# Minibinder variants against Treponema 3-oxoacyl-[acyl-carrier-protein] reductase

The target is 3-oxoacyl-[acyl-carrier-protein] reductase from Treponema.

Target sequence: MDNVLQGKSALIVGGTSGIGYCLAQSLLQESVSVVVQGKINSKRVASLCSQGNAAGLICDLQKVAYLEELCRYADAADILCVVYGPFLQKPLDITTAKEWNTTVYANLTLPGILVSAALSGMKERKWGRILLFGGTETQVLRGFRTNAAYGAAKMGIMSLVKSVSMEYAFYGITANAVCPGFTDSGLLTEDTRAIWAKKNPDGELIAPEAITEAALFLLKDGSYNGVVMPVDKGWSSF

Starting binder sequence: MKRKFMVVTYGPDTFRLSFYLPEDGKSRLLVELVAEKSDDDDDPNIVTVTISGDGTYKEKRTKAEVRAIHDAAWADFLSRQR

Predicted starting complex, target first:
Amino acid sequence: MDNVLQGKSALIVGGTSGIGYCLAQSLLQESVSVVVQGKINSKRVASLCSQGNAAGLICDLQKVAYLEELCRYADAADILCVVYGPFLQKPLDITTAKEWNTTVYANLTLPGILVSAALSGMKERKWGRILLFGGTETQVLRGFRTNAAYGAAKMGIMSLVKSVSMEYAFYGITANAVCPGFTDSGLLTEDTRAIWAKKNPDGELIAPEAITEAALFLLKDGSYNGVVMPVDKGWSSF
Amino acid sequence: MKRKFMVVTYGPDTFRLSFYLPEDGKSRLLVELVAEKSDDDDDPNIVTVTISGDGTYKEKRTKAEVRAIHDAAWADFLSRQR
Repeated sequence: MDNVLQGKSALIVGGTSGIGYCLAQSLLQESVSVVVQGKINSKRVASLCSQGNAAGLICDLQKVAYLEELCRYADAADILCVVYGPFLQKPLDITTAKEWNTTVYANLTLPGILVSAALSGMKERKWGRILLFGGTETQVLRGFRTNAAYGAAKMGIMSLVKSVSMEYAFYGITANAVCPGFTDSGLLTEDTRAIWAKKNPDGELIAPEAITEAALFLLKDGSYNGVVMPVDKGWSSF
Repeated sequence: MKRKFMVVTYGPDTFRLSFYLPEDGKSRLLVELVAEKSDDDDDPNIVTVTISGDGTYKEKRTKAEVRAIHDAAWADFLSRQR
């Protein structure tokens, strides 16, 4: 059986831009039906539809009112990818309650709720793939200097991956994570691109394709379960 | 091969179900259903549905009927790869 993903459906949260869009293209190439969620209109979906069976879901993830509907899509999905995770870089002593709540909601609460919804349907079908995304060097317990709220949420994501992988394997469900280094999302200004490139050990941005190749590797085989994979050009080694 | 595709949009006061035909990485809108609160009705389950395609018309429907239309389109989408 050369393609265990063929005929499956995926929900990609944050799938209309950056790594999520690249992952959508890759899954369509594997004959997966793909729903991409984003804030922008149908033009990105049209490009995906030329490559396979795709549909768009336009909603603002920060609006709790849409969460019930998003959970219905997650429940129906064989593959759940949550790529969305806005960054907060701010010292803790000046991080407001609203900034805390927004950061933790987007990076931990929302993925967790979607995982819960997806697990219900995956258990019934006895097959599932959950892929979550960490931040740079969030695969290990460590301190974070100017992004502690973001780091705390991403530590929670790593724990969630391990918990699901342990408890739901019997149902043919796997949960894994990728922790990208500084990646060329296509959304970066030239100034940001230059700054971020210098942060990677080789002075160059990671291509989104490198991230999605790692993602596909984890999705294609049920033997990968509970894996937290840094793809950061060795950044985490130092 | 050209296949029509759907986009579902959840706005603050509207629900939108749009069907497009892809054309060289662009899209052409074929038909669109927009459901929004009815200004003339006391029943909160009644919505005004505007359907646009070759022409435009409005009708009143229940929220349950709009959900059924959506669910049928969604079921069709899911069946295409099986």

All structures and changes in binding described here are computed predictions, and none is confirmed by measurement.

1. Against the target, the F77→D mutant is predicted to perform far worse than the starting binder, which remains the working design. F77, on the binder's helix, lies against target S33, V35, N53, A54 and A55, and its backbone hydrogen-bonds to N53. With aspartate, the binder cannot be placed reliably on the target. A short, charged side chain is probably a poor cover for this partly nonpolar patch.

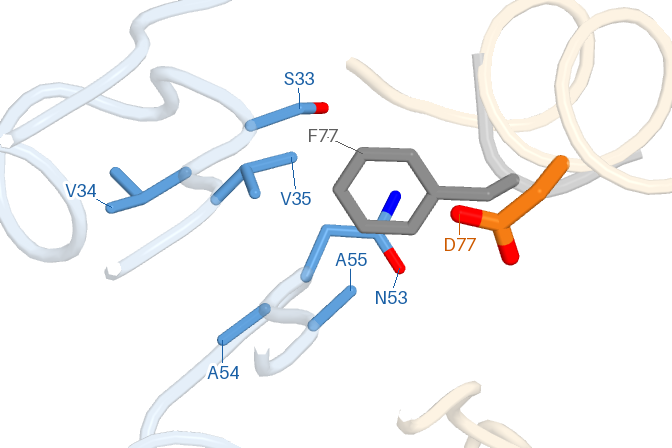
F77→D beside target S33, V35, N53, A54 and A55, with the old side chain in gray, the new one in orange and target residues in blue. These views use one predicted model apiece and draw its polar contacts as dashes; only those that persist from model to model count as bonds in the text.

2. In the modelled complex, the mutant with F5→Y and V7→T binds far less favorably than the working design. Both positions are on the binder's first strand, which pairs with a target strand. F5 rests on target V45, A46 and C49, and V7 on target G56 and I58. The mutant has no dependable bound structure. Each swap brings a hydroxyl into a nonpolar contact, but this pair alone cannot show which is responsible.

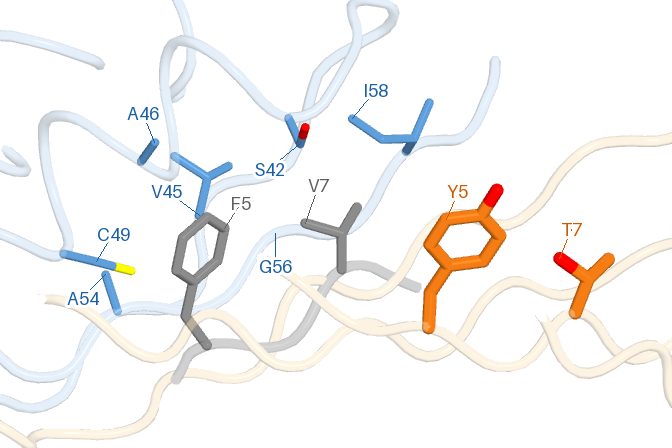
F5→Y and V7→T, overlaid on the working design's pose, near target V45, A46, C49, G56 and I58.

3. Once Q81→A is made, the binder is expected to grip the target far more loosely than the working design does. Q81, at the end of the binder's helix, sits against target G7, whereas alanine only grazes target G7, K8, S33 and N53. The longer reach of glutamine may matter, but so small a change in contacts does not explain so large a loss.

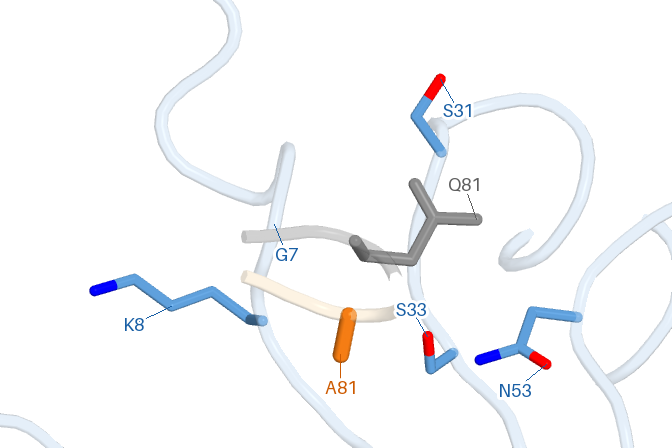
Q81→A with target G7, K8, S33 and N53.

4. The F77→V swap is predicted to leave the binder much less able to bind than the working design. The ring that spans target S33, V35 and N53 through A55 is gone, and no convincing binding arrangement emerges. Valine is nonpolar but short, which suggests that hydrophobic character alone is not enough here.

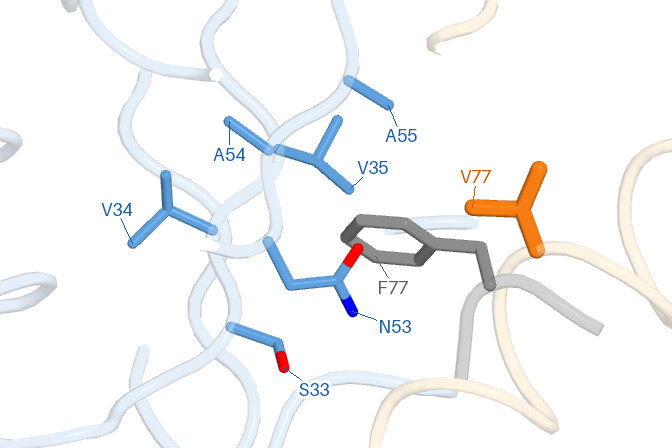
F77→V with target S33, V35, N53, A54 and A55.

5. With V7→Q and S27→L, the binder's computed hold on the target loosens sharply relative to the working design. Binder V7 lies on target G56 and I58, while S27, on the binder's third strand, only brushes target S42 and A46. The mutant's position on the target is uncertain. A longer, polar side chain at the paired strands is the likelier cause, though neither swap is tested alone.

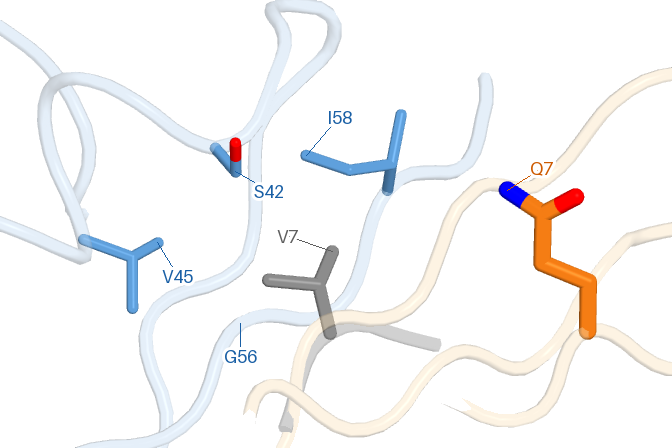
V7→Q, overlaid on the working design's pose, near target S42, V45, G56 and I58.

6. The Y10→R form is predicted to perform worse than the working design. Y10, on the binder's first strand, nestles among target L57, C59, Y66 and E69 and hydrogen-bonds to E69. Arginine keeps the backbone hydrogen bond to target I58 but packs only against Y66, and binder V7 loses contact with target G56. No salt bridge to E69 appears, so the swap seems to give up packing without any return from its charge.

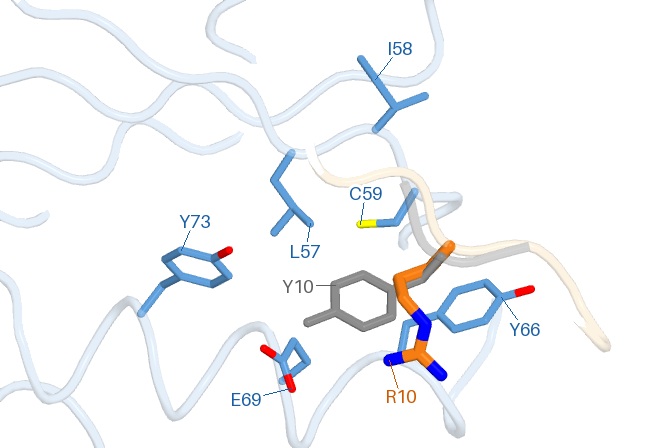
Y10→R among target L57, I58, C59, Y66 and E69.

7. In the modelled complex, the F77→T mutant binds less favorably than the working design. Of the patch that phenylalanine covers, threonine reaches only target N53, and only just. The binder shifts on the target, and its M6 comes away from target A55. Lost bulk is again a plausible cause, although the contacts do not explain why threonine costs less than the similarly sized valine.

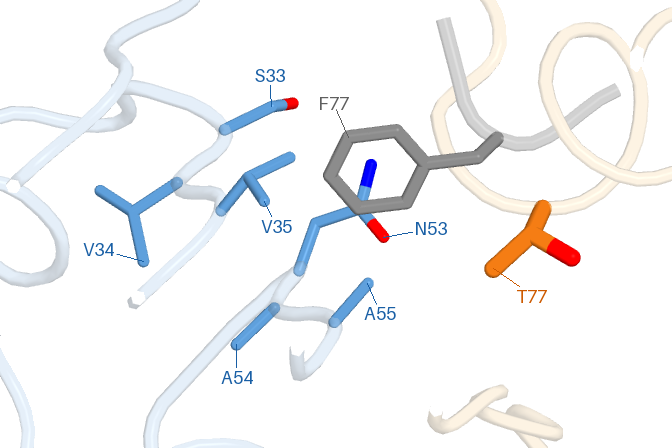
F77→T with target S33, V35, N53, A54 and A55.

8. Once F77→L is made, the binder is expected to grip more loosely than the working design. Leucine keeps the backbone hydrogen bond to target N53 and still meets A55, but no longer packs against S33, V35, N53 or A54. Binder M6 also loses target A55. Taken together, the swaps at position 77 suggest that this patch needs the broad, flat face of a ring.

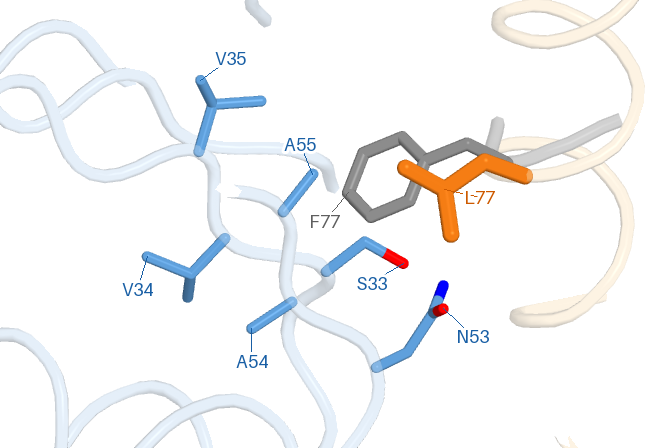
F77→L with target S33, V35, N53, A54 and A55.

9. Together, Y10→L and G11→E are predicted to leave the binder better able to bind, and this mutant becomes the working design. L10 keeps the backbone bond to target I58 and lies against C59, Y66 and E69, giving up tyrosine's contact with L57 and its hydrogen bond to E69. Binder E11 only skims target Y66, to which the glycine backbone hydrogen-bonds. On the binder's helix, R67 gains packing against target R72, and W74 against target A76. A closer fit of the helix may outweigh the lost bonds, but this mutant does not separate the two swaps.

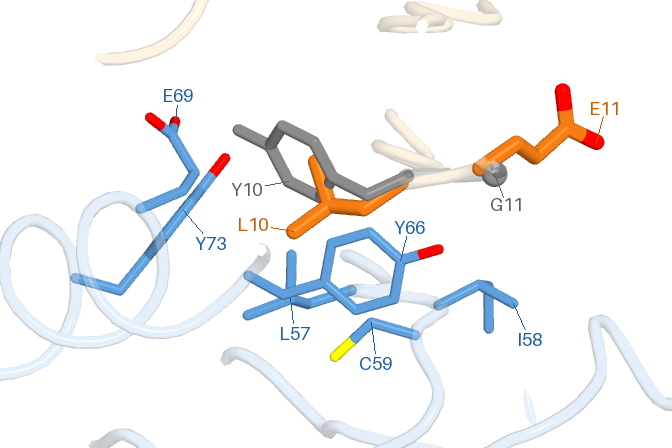
Y10→L and G11→E among target L57, I58, C59, Y66 and E69.

10. With E11→L, the predicted hold on the target loosens compared with the new working design. Glutamate and leucine both make only glancing contact with target Y66, and binder P12 even gains packing against that ring, so the contacts do not account for the loss. A position with so little target contact may simply suit a side chain that is comfortable in water.

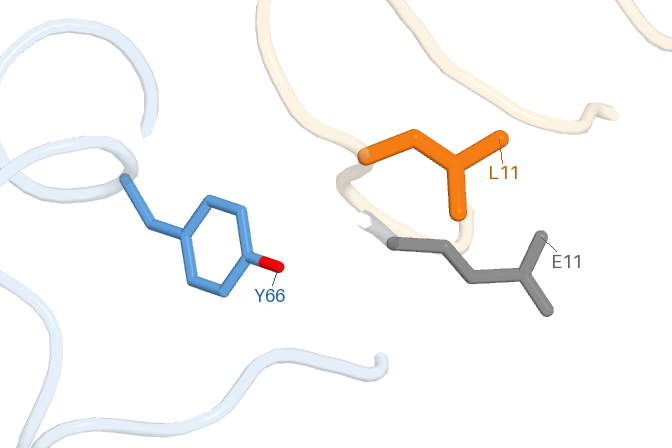
E11→L beside target Y66.

11. If the binder undergoes L10→E, its complex is expected to form far less readily than that of the working design. Glutamate keeps the backbone bond to target I58 and still meets Y66 and E69, but it loses C59 and puts a negative charge close to that of E69. The repulsion probably outweighs the gains: a backbone hydrogen bond to target Y66, and packing of binder H70 and Q81 against target Y73 and G7, respectively.

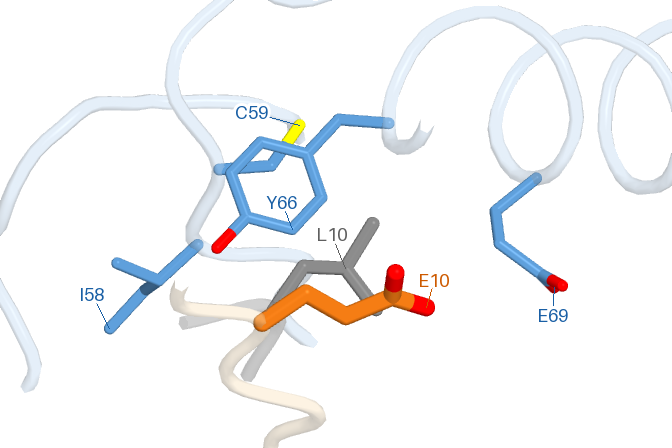
L10→E with target I58, C59, Y66 and E69.

12. Against the target, the P22→L form is predicted to perform better than the working design, and the swap is carried forward. P22, on the binder's second strand, has no lasting contact with the target, whereas leucine reaches C49 and S50 on a target helix. Binder R3 also gains hydrogen bonds to the backbone of target C49 and G52 and settles against G52, while binder M6 loses target A55. The benefit likely comes from widening the interface, and removing a proline may also suit the strand.

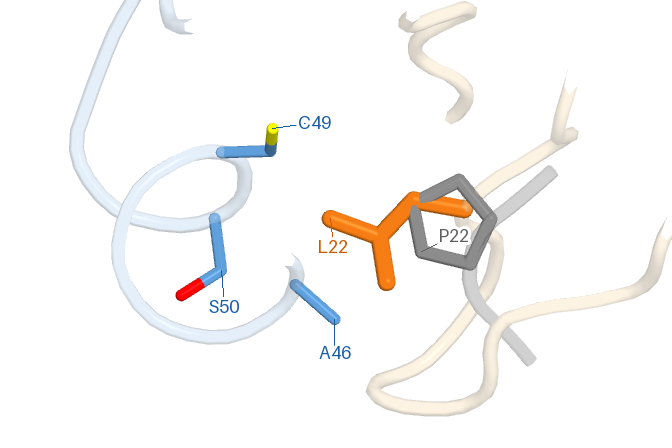
P22→L beside target A46, C49 and S50.

13. In the modelled complex, the W74→F mutant binds more favorably than the working design and takes its place. From the binder's helix, either ring lies against target V35, Y73 and A76, so no new partner explains the gain. The smaller phenylalanine, which has no polar ring nitrogen, may sit more easily on this largely nonpolar surface.

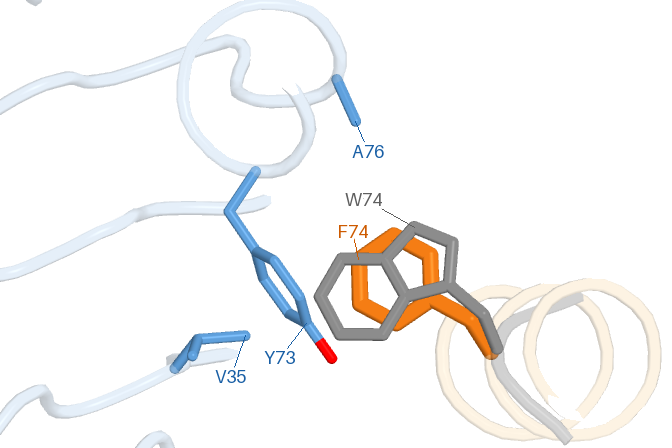
W74→F with target V35, Y73 and A76.

14. Once L22→R is made, the binder is expected to grip about as tightly as the working design, which keeps its leucine. Arginine trades packing against target C49 and S50 for packing against A46, with hydrogen bonds to S50 and the A46 backbone. Binder R3 gains contact with target S50 but loses its hydrogen bond to G52, and binder V7 picks up target N41. The exchanges appear to balance out.

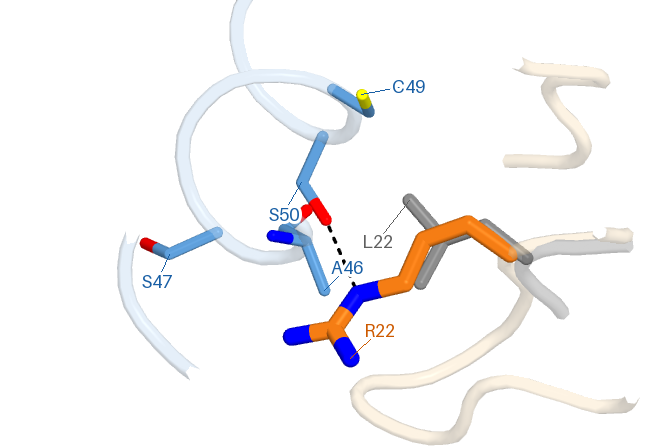
L22→R beside target A46, S47, C49 and S50.

15. The F5→Y swap is predicted to leave the binder about as able to bind as the working design, and it is not kept. Both rings rest on target A46 and C49, and the hydroxyl finds no target partner. New contacts of binder M1 with target S50 and binder V7 with target N41 bring no clear benefit. This points to V7→T as the damaging swap in mutant 2, although the surrounding sequence now differs.

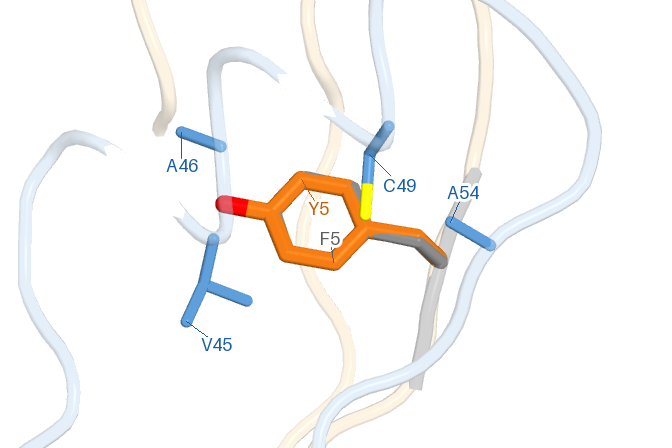
F5→Y with target V45, A46, C49 and A54.

16. With M6→Y and P12→Y, the computed hold on the target is essentially unchanged, and the working design stays as it is. Binder Y6 keeps methionine's backbone pairing with target G56, and adds packing against A55 and a hydrogen bond to Y73. In the binder's loop, Y12 makes a backbone hydrogen bond to target Y66, which proline hardly reaches. Binder F77 gains target V34 while binder F74 loses target V35, a loss that may offset the additions.

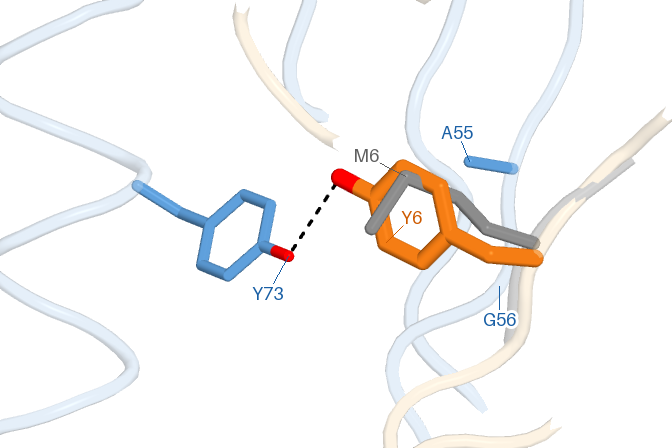
M6→Y with target A55, G56 and Y73.

17. If the binder undergoes L10→Y, its complex is expected to form less readily than that of the working design, so leucine stays. In this background, both residues contact target L57, C59, Y66 and E69 and pair with the I58 backbone. Tyrosine restores the hydrogen bond to E69, and binder R3 gains packing against target C49. However, binder Y20 loses its hydrogen bond to target N41, and binder F74 loses target V35. The larger ring may disturb the fit elsewhere, which supports a role for leucine in the gain of mutant 9.

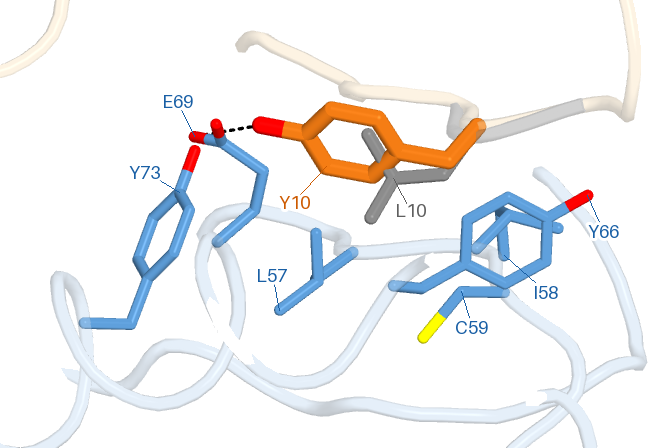
L10→Y among target L57, I58, C59, Y66 and E69.

The best design overall is mutant 13, which carries Y10→L, G11→E, P22→L and W74→F. It is predicted to bind far better than the starting binder, and its interface is modelled with confidence.

Final binder sequence: MKRKFMVVTLEPDTFRLSFYLLEDGKSRLLVELVAEKSDDDDDPNIVTVTISGDGTYKEKRTKAEVRAIHDAAFADFLSRQR

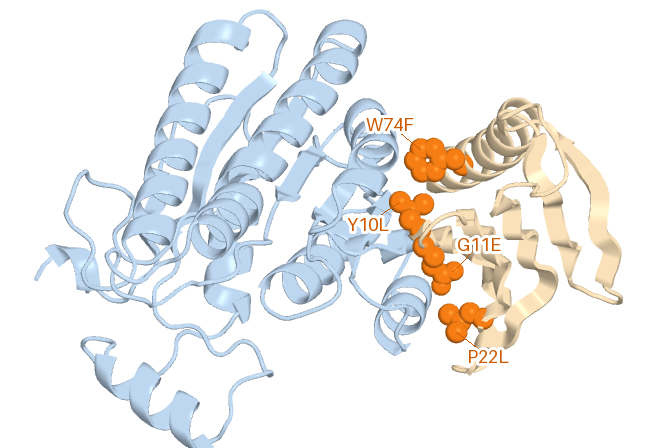
The whole final complex, with the target in pale blue, the binder in pale orange and the side chains that differ from the start as orange spheres.

The predictions favor a binder whose first strand pairs with target G56 and I58 through the backbone of positions 6, 8 and 10. Along that strand, they favor leucine at 10 and glutamate over leucine at 11, and accept phenylalanine or tyrosine at 5. Valine at 7 is probably worth keeping, though it is only swapped alongside other changes. Position 22 does better with a side chain long enough to reach the target helix around S50, either leucine or arginine.

On the binder's helix, the predictions favor phenylalanine at both 74 and 77, covering the surface around target V35, and glutamine over alanine at 81. They argue against smaller, nonaromatic side chains at 77, charge at 10 (above all an acid beside target E69) and, less certainly, polar side chains at 7.